The starting design was an 80-residue helical minibinder set against a Rab-GAP TBC domain-containing protein from Bilateria, of which the sequence here may be a single domain.

Starting design: SRFRRKMLAILRGLLRWARENGNPELARRARAAFDRVRRSGPGDKEAQFRAFLEVRRRAVERGDIEALKEIFYLMVRAAR

Target: MQDYRLRELFKPSMAELGLCMYQFECMIQEHLPELFVHFQSQSFHTSMYASSWFLTIFLTTFPLPIATRIFDIFMSEGLEIVFRVGLALLQMNQAELMQLDMEGMLQHFQKVIPHQFDGGPDKLIQAAYQVKYNSKKMKKLEKEYTTIKTKEMEEQVEIKVP

All structures and binding effects described here were computed, so however plausible, they are predictions and not measurements.

Binder helix 1 lay over target Phe71 and Met75. Helix 3 ran past target Thr56, Leu59, Leu64 and Phe71 and formed a salt bridge with target Asp72. Helix 4 reached from target Pro12 across Phe54 and Leu55 to Phe74. Every replacement was made in the binder, on the best design so far, here called the working design.

Trial 1 was Arg56Ala in helix 3, where the arginine had rested against target Thr56. Predicted affinity was much higher, and this became the working design. The alanine only grazed target Leu59, but binder Phe49 now met that leucine, and binder Val60 reached target Thr60. Removing a long, charged side chain probably let the helix settle against this largely nonpolar surface.

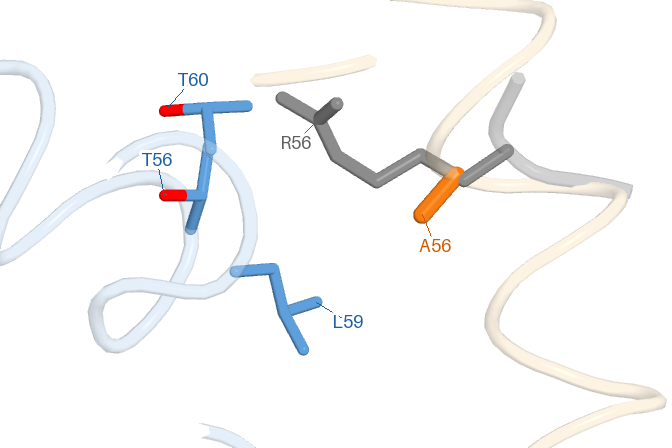
Arg56Ala, with the old side chain in gray, the new one in orange, and target Thr56, Leu59 and Thr60 in blue. In every panel, a dashed line is a polar contact in that particular model; the text goes by what most predictions agree on, which may be fewer bonds.

In trial 2, Phe72His changed a helix 4 ring that sat among target Glu16, Leu17, Phe54 and Leu55. It was predicted to be harmless but brought no gain, so phenylalanine stayed. Histidine touched target Ser13 and Leu55 and hydrogen-bonded to the backbone of target Phe54 and Leu55. These bonds may have offset losses nearby, including the salt bridge from binder Glu66 to target Lys11.

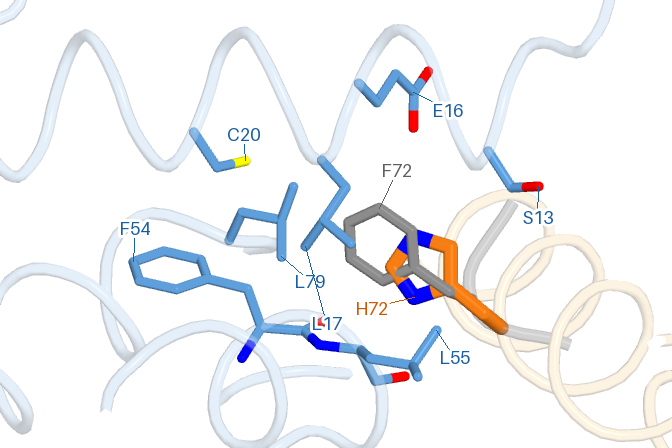
Phe72His with target Ser13, Glu16, Leu17, Phe54 and Leu55.

Trial 3, Val76Ala, shortened a helix 4 side chain that leaned on target Leu79. The modelled interface deteriorated sharply. Alanine made only faint contact with target Phe74, and binder Phe52 and Val60 parted from target Phe71 and Thr60. The valine's methyl groups probably filled a hydrophobic space that helped seat the binder.

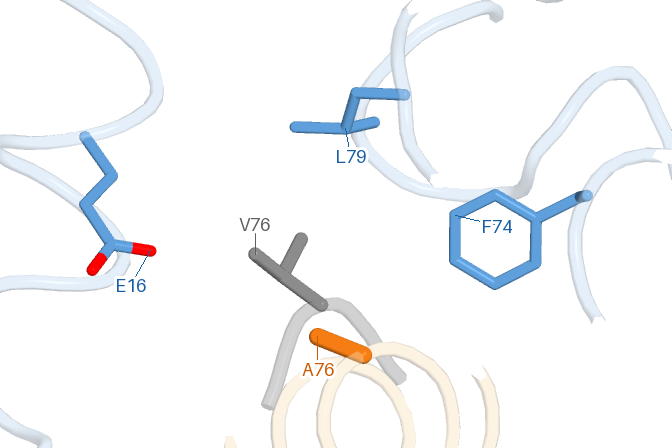
Val76Ala beside target Glu16, Phe74 and Leu79.

Tyr73Ile, in trial 4, replaced the helix 4 tyrosine lying on target Pro12 and Ser13. Predicted affinity was lower. Isoleucine found no lasting partner, and the salt bridge between binder Glu66 and target Lys11 was lost. Aromatic rings stack well on proline, and the shorter, branched side chain apparently could not span the distance.

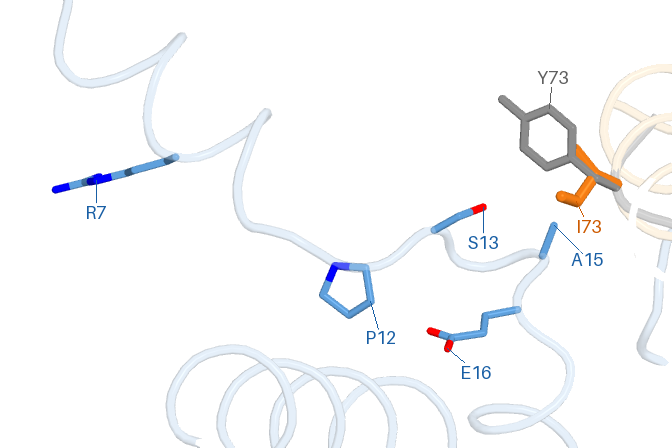
Tyr73Ile near target Pro12, Ser13 and Glu16.

Trial 5 made Ile10Leu in helix 1, at a contact with target Met75. The replacement was predicted to be harmful. Leucine did not hold that contact, and nothing was gained elsewhere. Since the two residues are equal in size and similarly hydrophobic, the position of the branch was the likely cause.

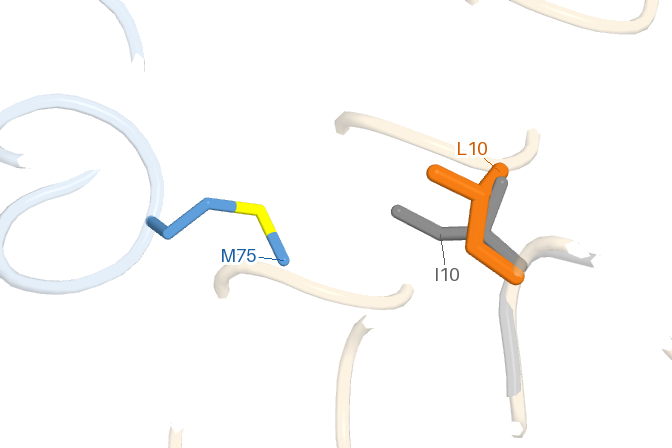
Ile10Leu opposite target Met75.

Trial 6 made the reverse exchange in helix 3, Leu53Ile, where the leucine touched target Leu59. The modelled interface improved, and Ile53 joined Ala56 in the working design. Isoleucine touched the same target residue, so the contacts did not explain the gain, although a closer fit of shapes was possible.

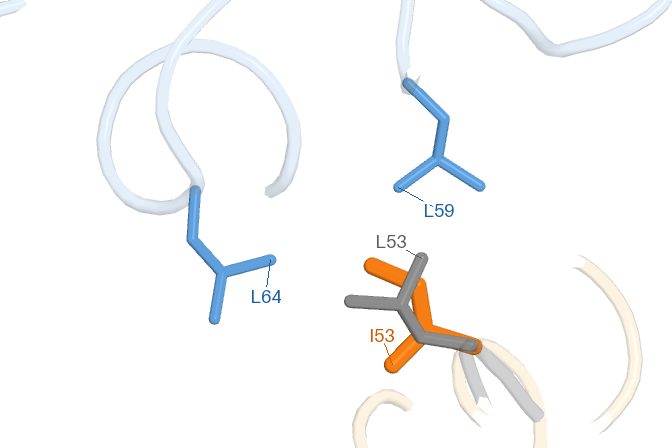
Leu53Ile with target Leu59 and Leu64.

In trial 7, Phe49Ala removed the helix 3 ring that spanned target Leu64, Thr68 and Phe71. Predicted affinity was far lower. Alanine scarcely reached target Thr68, and a new hydrogen bond from binder Arg57 to the backbone of target Phe62 did not make up the difference. The ring seemed to be a major hydrophobic anchor.

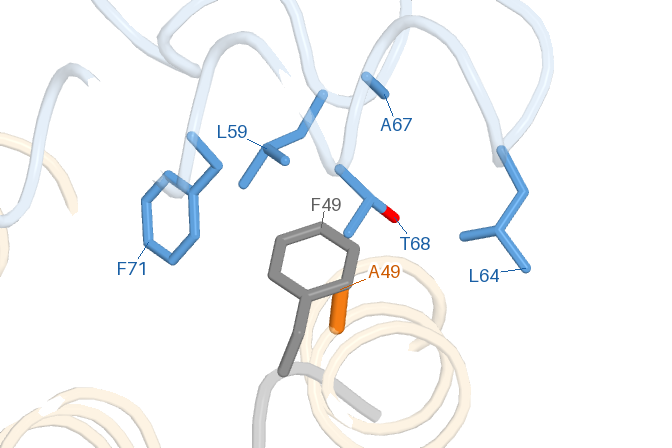
Phe49Ala among target Leu59, Leu64, Ala67, Thr68 and Phe71.

Trial 8, Phe3Tyr, added a hydroxyl to the helix 1 ring lying against target Phe71 and Met75. It was predicted to be helpful and was carried into the working design. Tyrosine kept both partners, while binder Ile53 gained contact with target Leu64. No new hydrogen bond to the target appeared, so the benefit may have come from a small shift in how the binder sat.

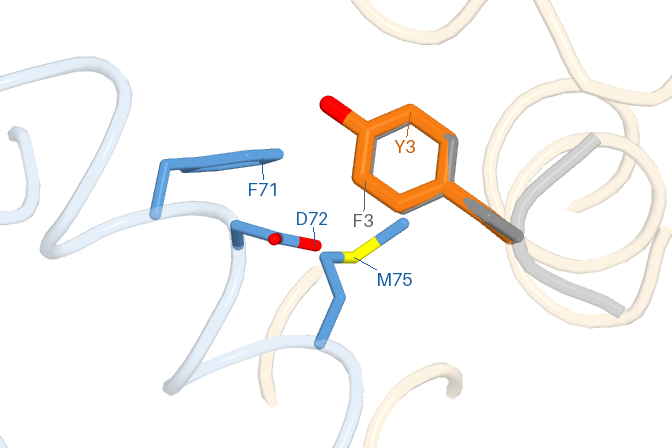
Phe3Tyr beside target Phe71, Asp72 and Met75.

Lys45Arg followed in trial 9, at the helix 3 lysine that formed the salt bridge with target Asp72. Predicted affinity was essentially unchanged, and lysine was retained. Arginine merely brushed the aspartate, with no salt bridge. Either that pairing contributed little, or a positive charge nearby was enough.

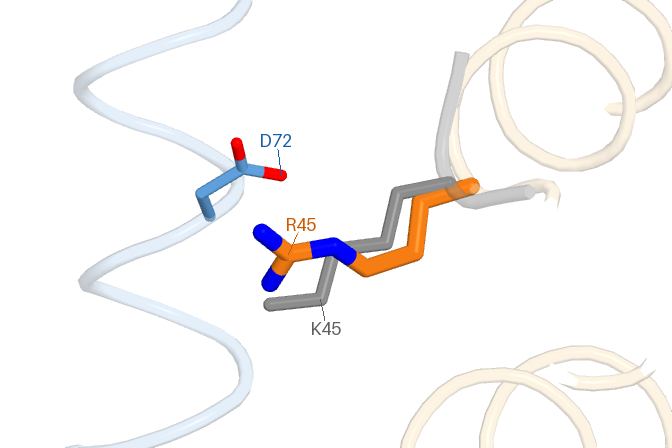
Lys45Arg opposite target Asp72.

Trial 10 was Ala79Tyr, near the end of helix 4, where the alanine's methyl group met target Phe74. The modelled interface deteriorated greatly. Tyrosine lay instead against target Met75, Glu77 and Gly78, and binder Lys45 lost its packing against target Asp72. The ring was probably too large for the alanine's space and was forced onto a less suitable surface.

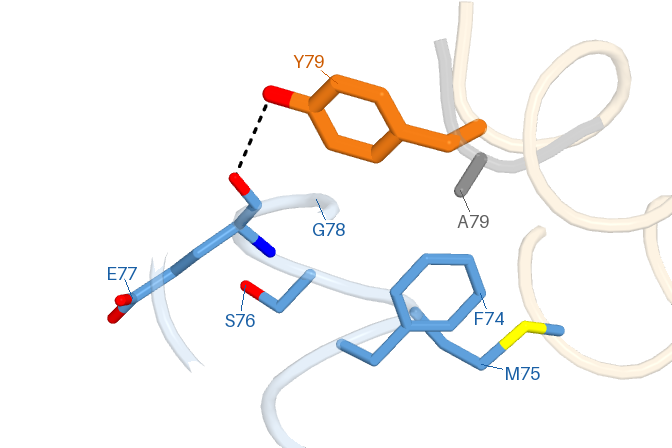
Ala79Tyr with target Phe74, Met75, Glu77 and Gly78.

In trial 11, Asn21Met altered a helix 1 residue that had no consistent contact with the target. The replacement was predicted to be harmless, and the working design stayed as it was. Methionine did not engage the target either, which presumably left its hydrophobic side chain nothing to contribute.

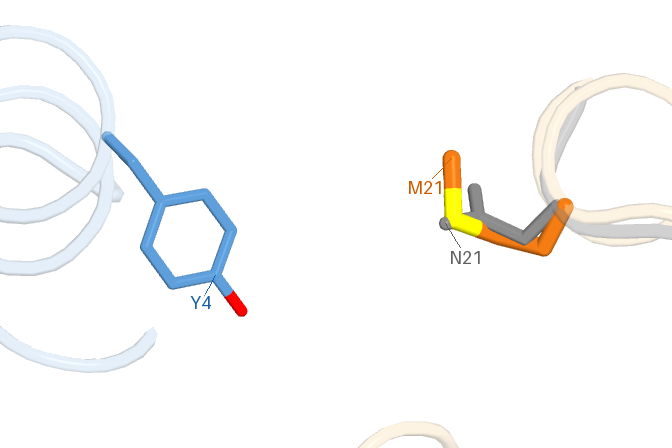
Asn21Met, shown with target Tyr4.

Trial 12, Phe72Asp, returned to the helix 4 ring, by now surrounded by target Glu16, Leu17, Cys20, Phe54, Leu55 and Leu79. Much lower predicted affinity resulted. Of those target residues, aspartate kept only Leu55, and binder Tyr73 slipped off target Ser13. A short carboxylate likely left the mostly hydrophobic pocket underfilled while bringing a like charge near target Glu16.

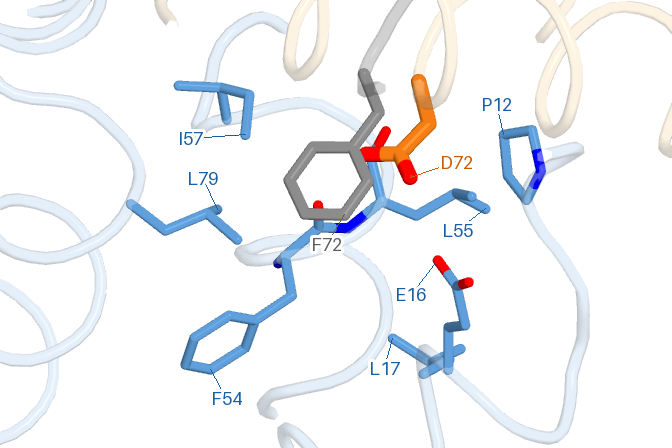
Phe72Asp among target Glu16, Leu17, Phe54, Leu55 and Leu79.

Trial 13 replaced the same ring, in the same pocket, by Phe72Ile. This was predicted to be very harmful. The binder could not be placed reliably on the target, so there were no new contacts to interpret. Taken with the histidine and aspartate results, this suggested that the pocket favored a flat aromatic ring and that hydrophobicity alone was insufficient.

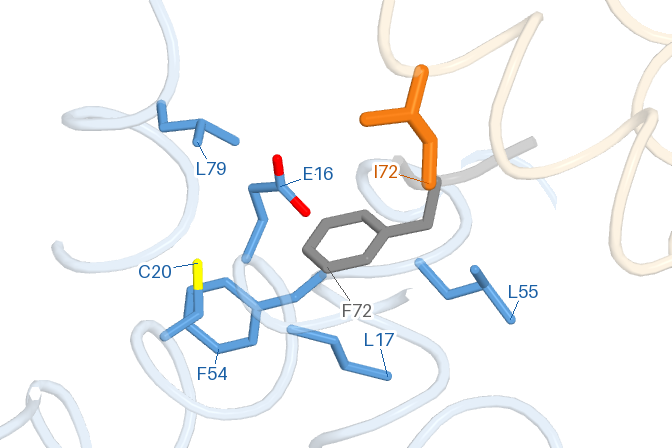
Phe72Ile with target Glu16, Leu17, Cys20, Phe54, Leu55 and Leu79.

In trial 14, Met75Tyr changed the binder's helix 4 methionine, which nestled between target Ile57, Phe71 and Phe74. The modelled interface deteriorated severely. Tyrosine hydrogen-bonded to the backbone of target Phe54, Leu55 and Thr56 and touched target Leu55, Ile57 and Phe74. However, binder Phe72 lost target Cys20 and Leu79, and binder Tyr3 lost target Phe71. The rigid ring apparently disturbed the surrounding packing by more than its hydrogen bonds could repay.

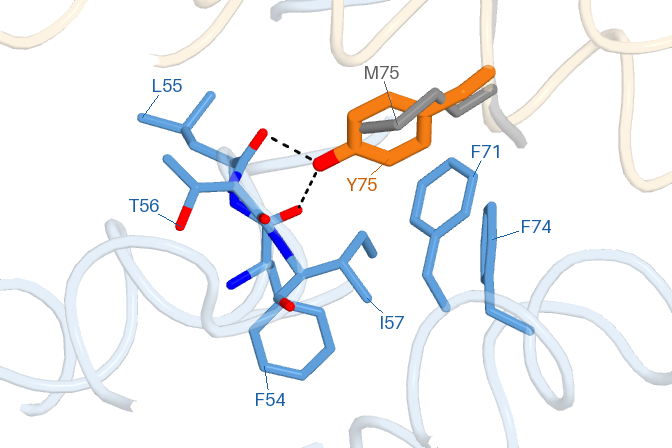
Binder Met75Tyr with target Phe54, Leu55, Thr56, Ile57, Phe71 and Phe74.

Glu20Leu, in trial 15, removed a charge from a helix 1 position with no regular partner on the target. Predicted affinity stayed about level, and the replacement was not kept. Leucine also formed no lasting contact, probably because the position lay outside the interface.

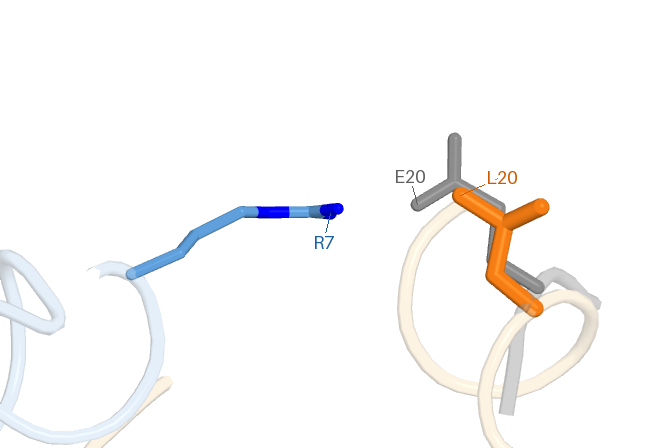
Glu20Leu, shown with target Arg7.

Trial 16, Lys69Glu, reversed the charge of a helix 4 residue that lay along target Met14. It was predicted to be harmless, though no better, and lysine remained. Glutamate rested against target Leu55 instead. The similar outcome with either charge suggested that electrostatics mattered little here.

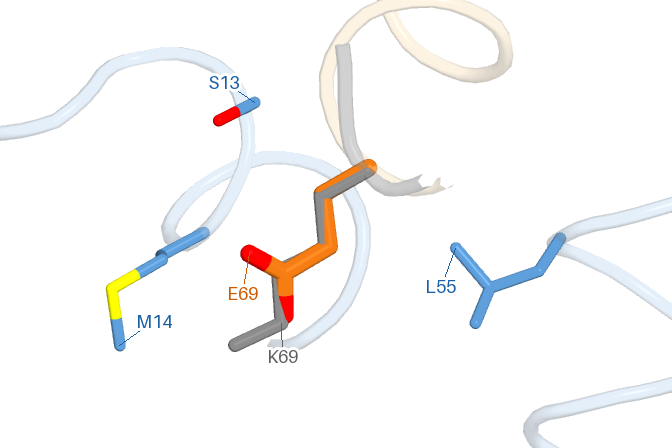
Lys69Glu near target Ser13, Met14 and Leu55.

Trial 17 was Asn21Trp, which put a large aromatic group in place of the helix 1 asparagine that stood clear of the target. The modelled interface neither improved nor deteriorated appreciably, so asparagine stayed. Like methionine, tryptophan found no stable contact, implying that the position was poorly placed to reach the target.

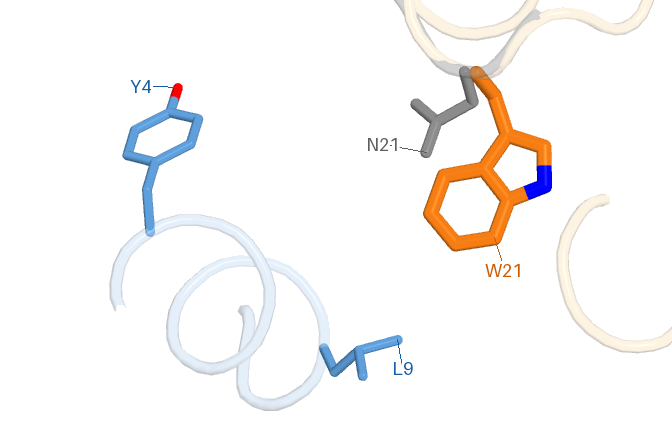
Asn21Trp, shown with target Tyr4 and Leu9.

In trial 18, Ile10Trp enlarged the helix 1 side chain that rested on target Met75. Predicted affinity was lower. Tryptophan only skimmed that methionine, binder Met7 and Met75 both lost target Phe71, and binder Ile53 lost target Leu64. Binder Phe49 and Phe52 picked up contacts, which suggested that the bulk had shifted the binder into a poorer fit. As with leucine, hydrophobicity seemed no substitute for the shape of isoleucine.

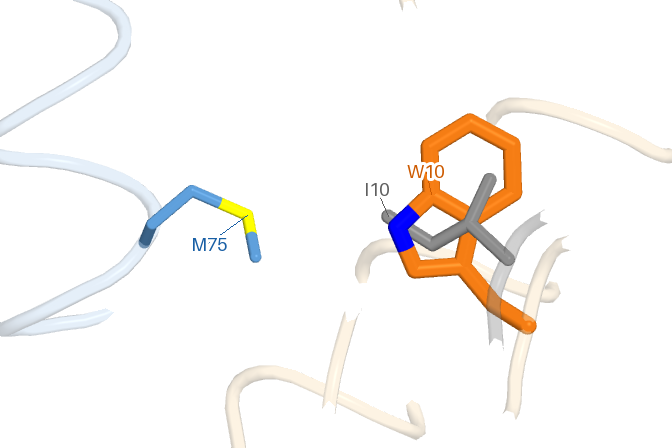
Ile10Trp opposite target Met75.

The best design overall was Phe3Tyr + Leu53Ile + Arg56Ala. Its predicted affinity was far higher than that of the starting design, and its interface was modelled with confidence.

Final design: SRYRRKMLAILRGLLRWARENGNPELARRARAAFDRVRRSGPGDKEAQFRAFIEVARRAVERGDIEALKEIFYLMVRAAR

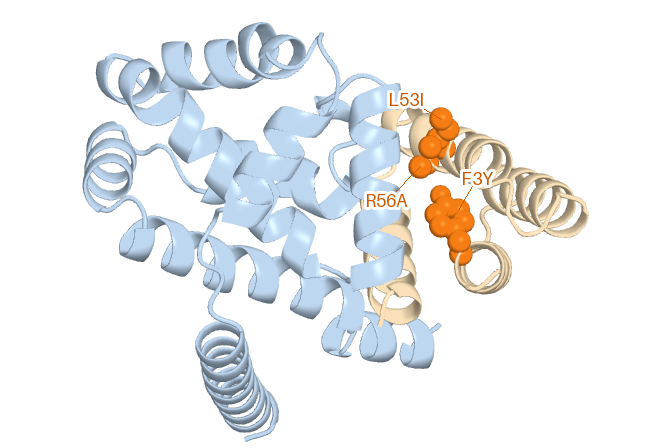
The whole final complex, with the target in pale blue, the binder in pale orange, and the side chains changed by Phe3Tyr + Leu53Ile + Arg56Ala as orange spheres.

The predictions favored a binder that covered this target's hydrophobic surface with closely fitted side chains. On binder helix 4, that meant a flat ring at position 72 beside target Phe54 and Leu55, with phenylalanine and histidine about equal, and tyrosine at 73 over target Pro12. The same helix did best with flexible methionine at 75 against target Ile57 and Phe71, valine at 76 on target Leu79, and small alanine at 79 against target Phe74. On helix 3, the predictions favored phenylalanine at 49 against target Phe71, isoleucine at 53 on target Leu59 and Leu64, and a small residue at 56. On helix 1, they preferred tyrosine at 3 and isoleucine at 10 around target Met75.

The changes to avoid in the binder, by these predictions, were trimming positions 49 or 76 to alanine, giving up the rings at 72 or 73, retaining arginine at 56, using leucine at 10, and placing large aromatics at 10, 75 or 79. Exchanging the charged residues at 45 or 69, or adding hydrophobic groups at 20 or 21, made little predicted difference.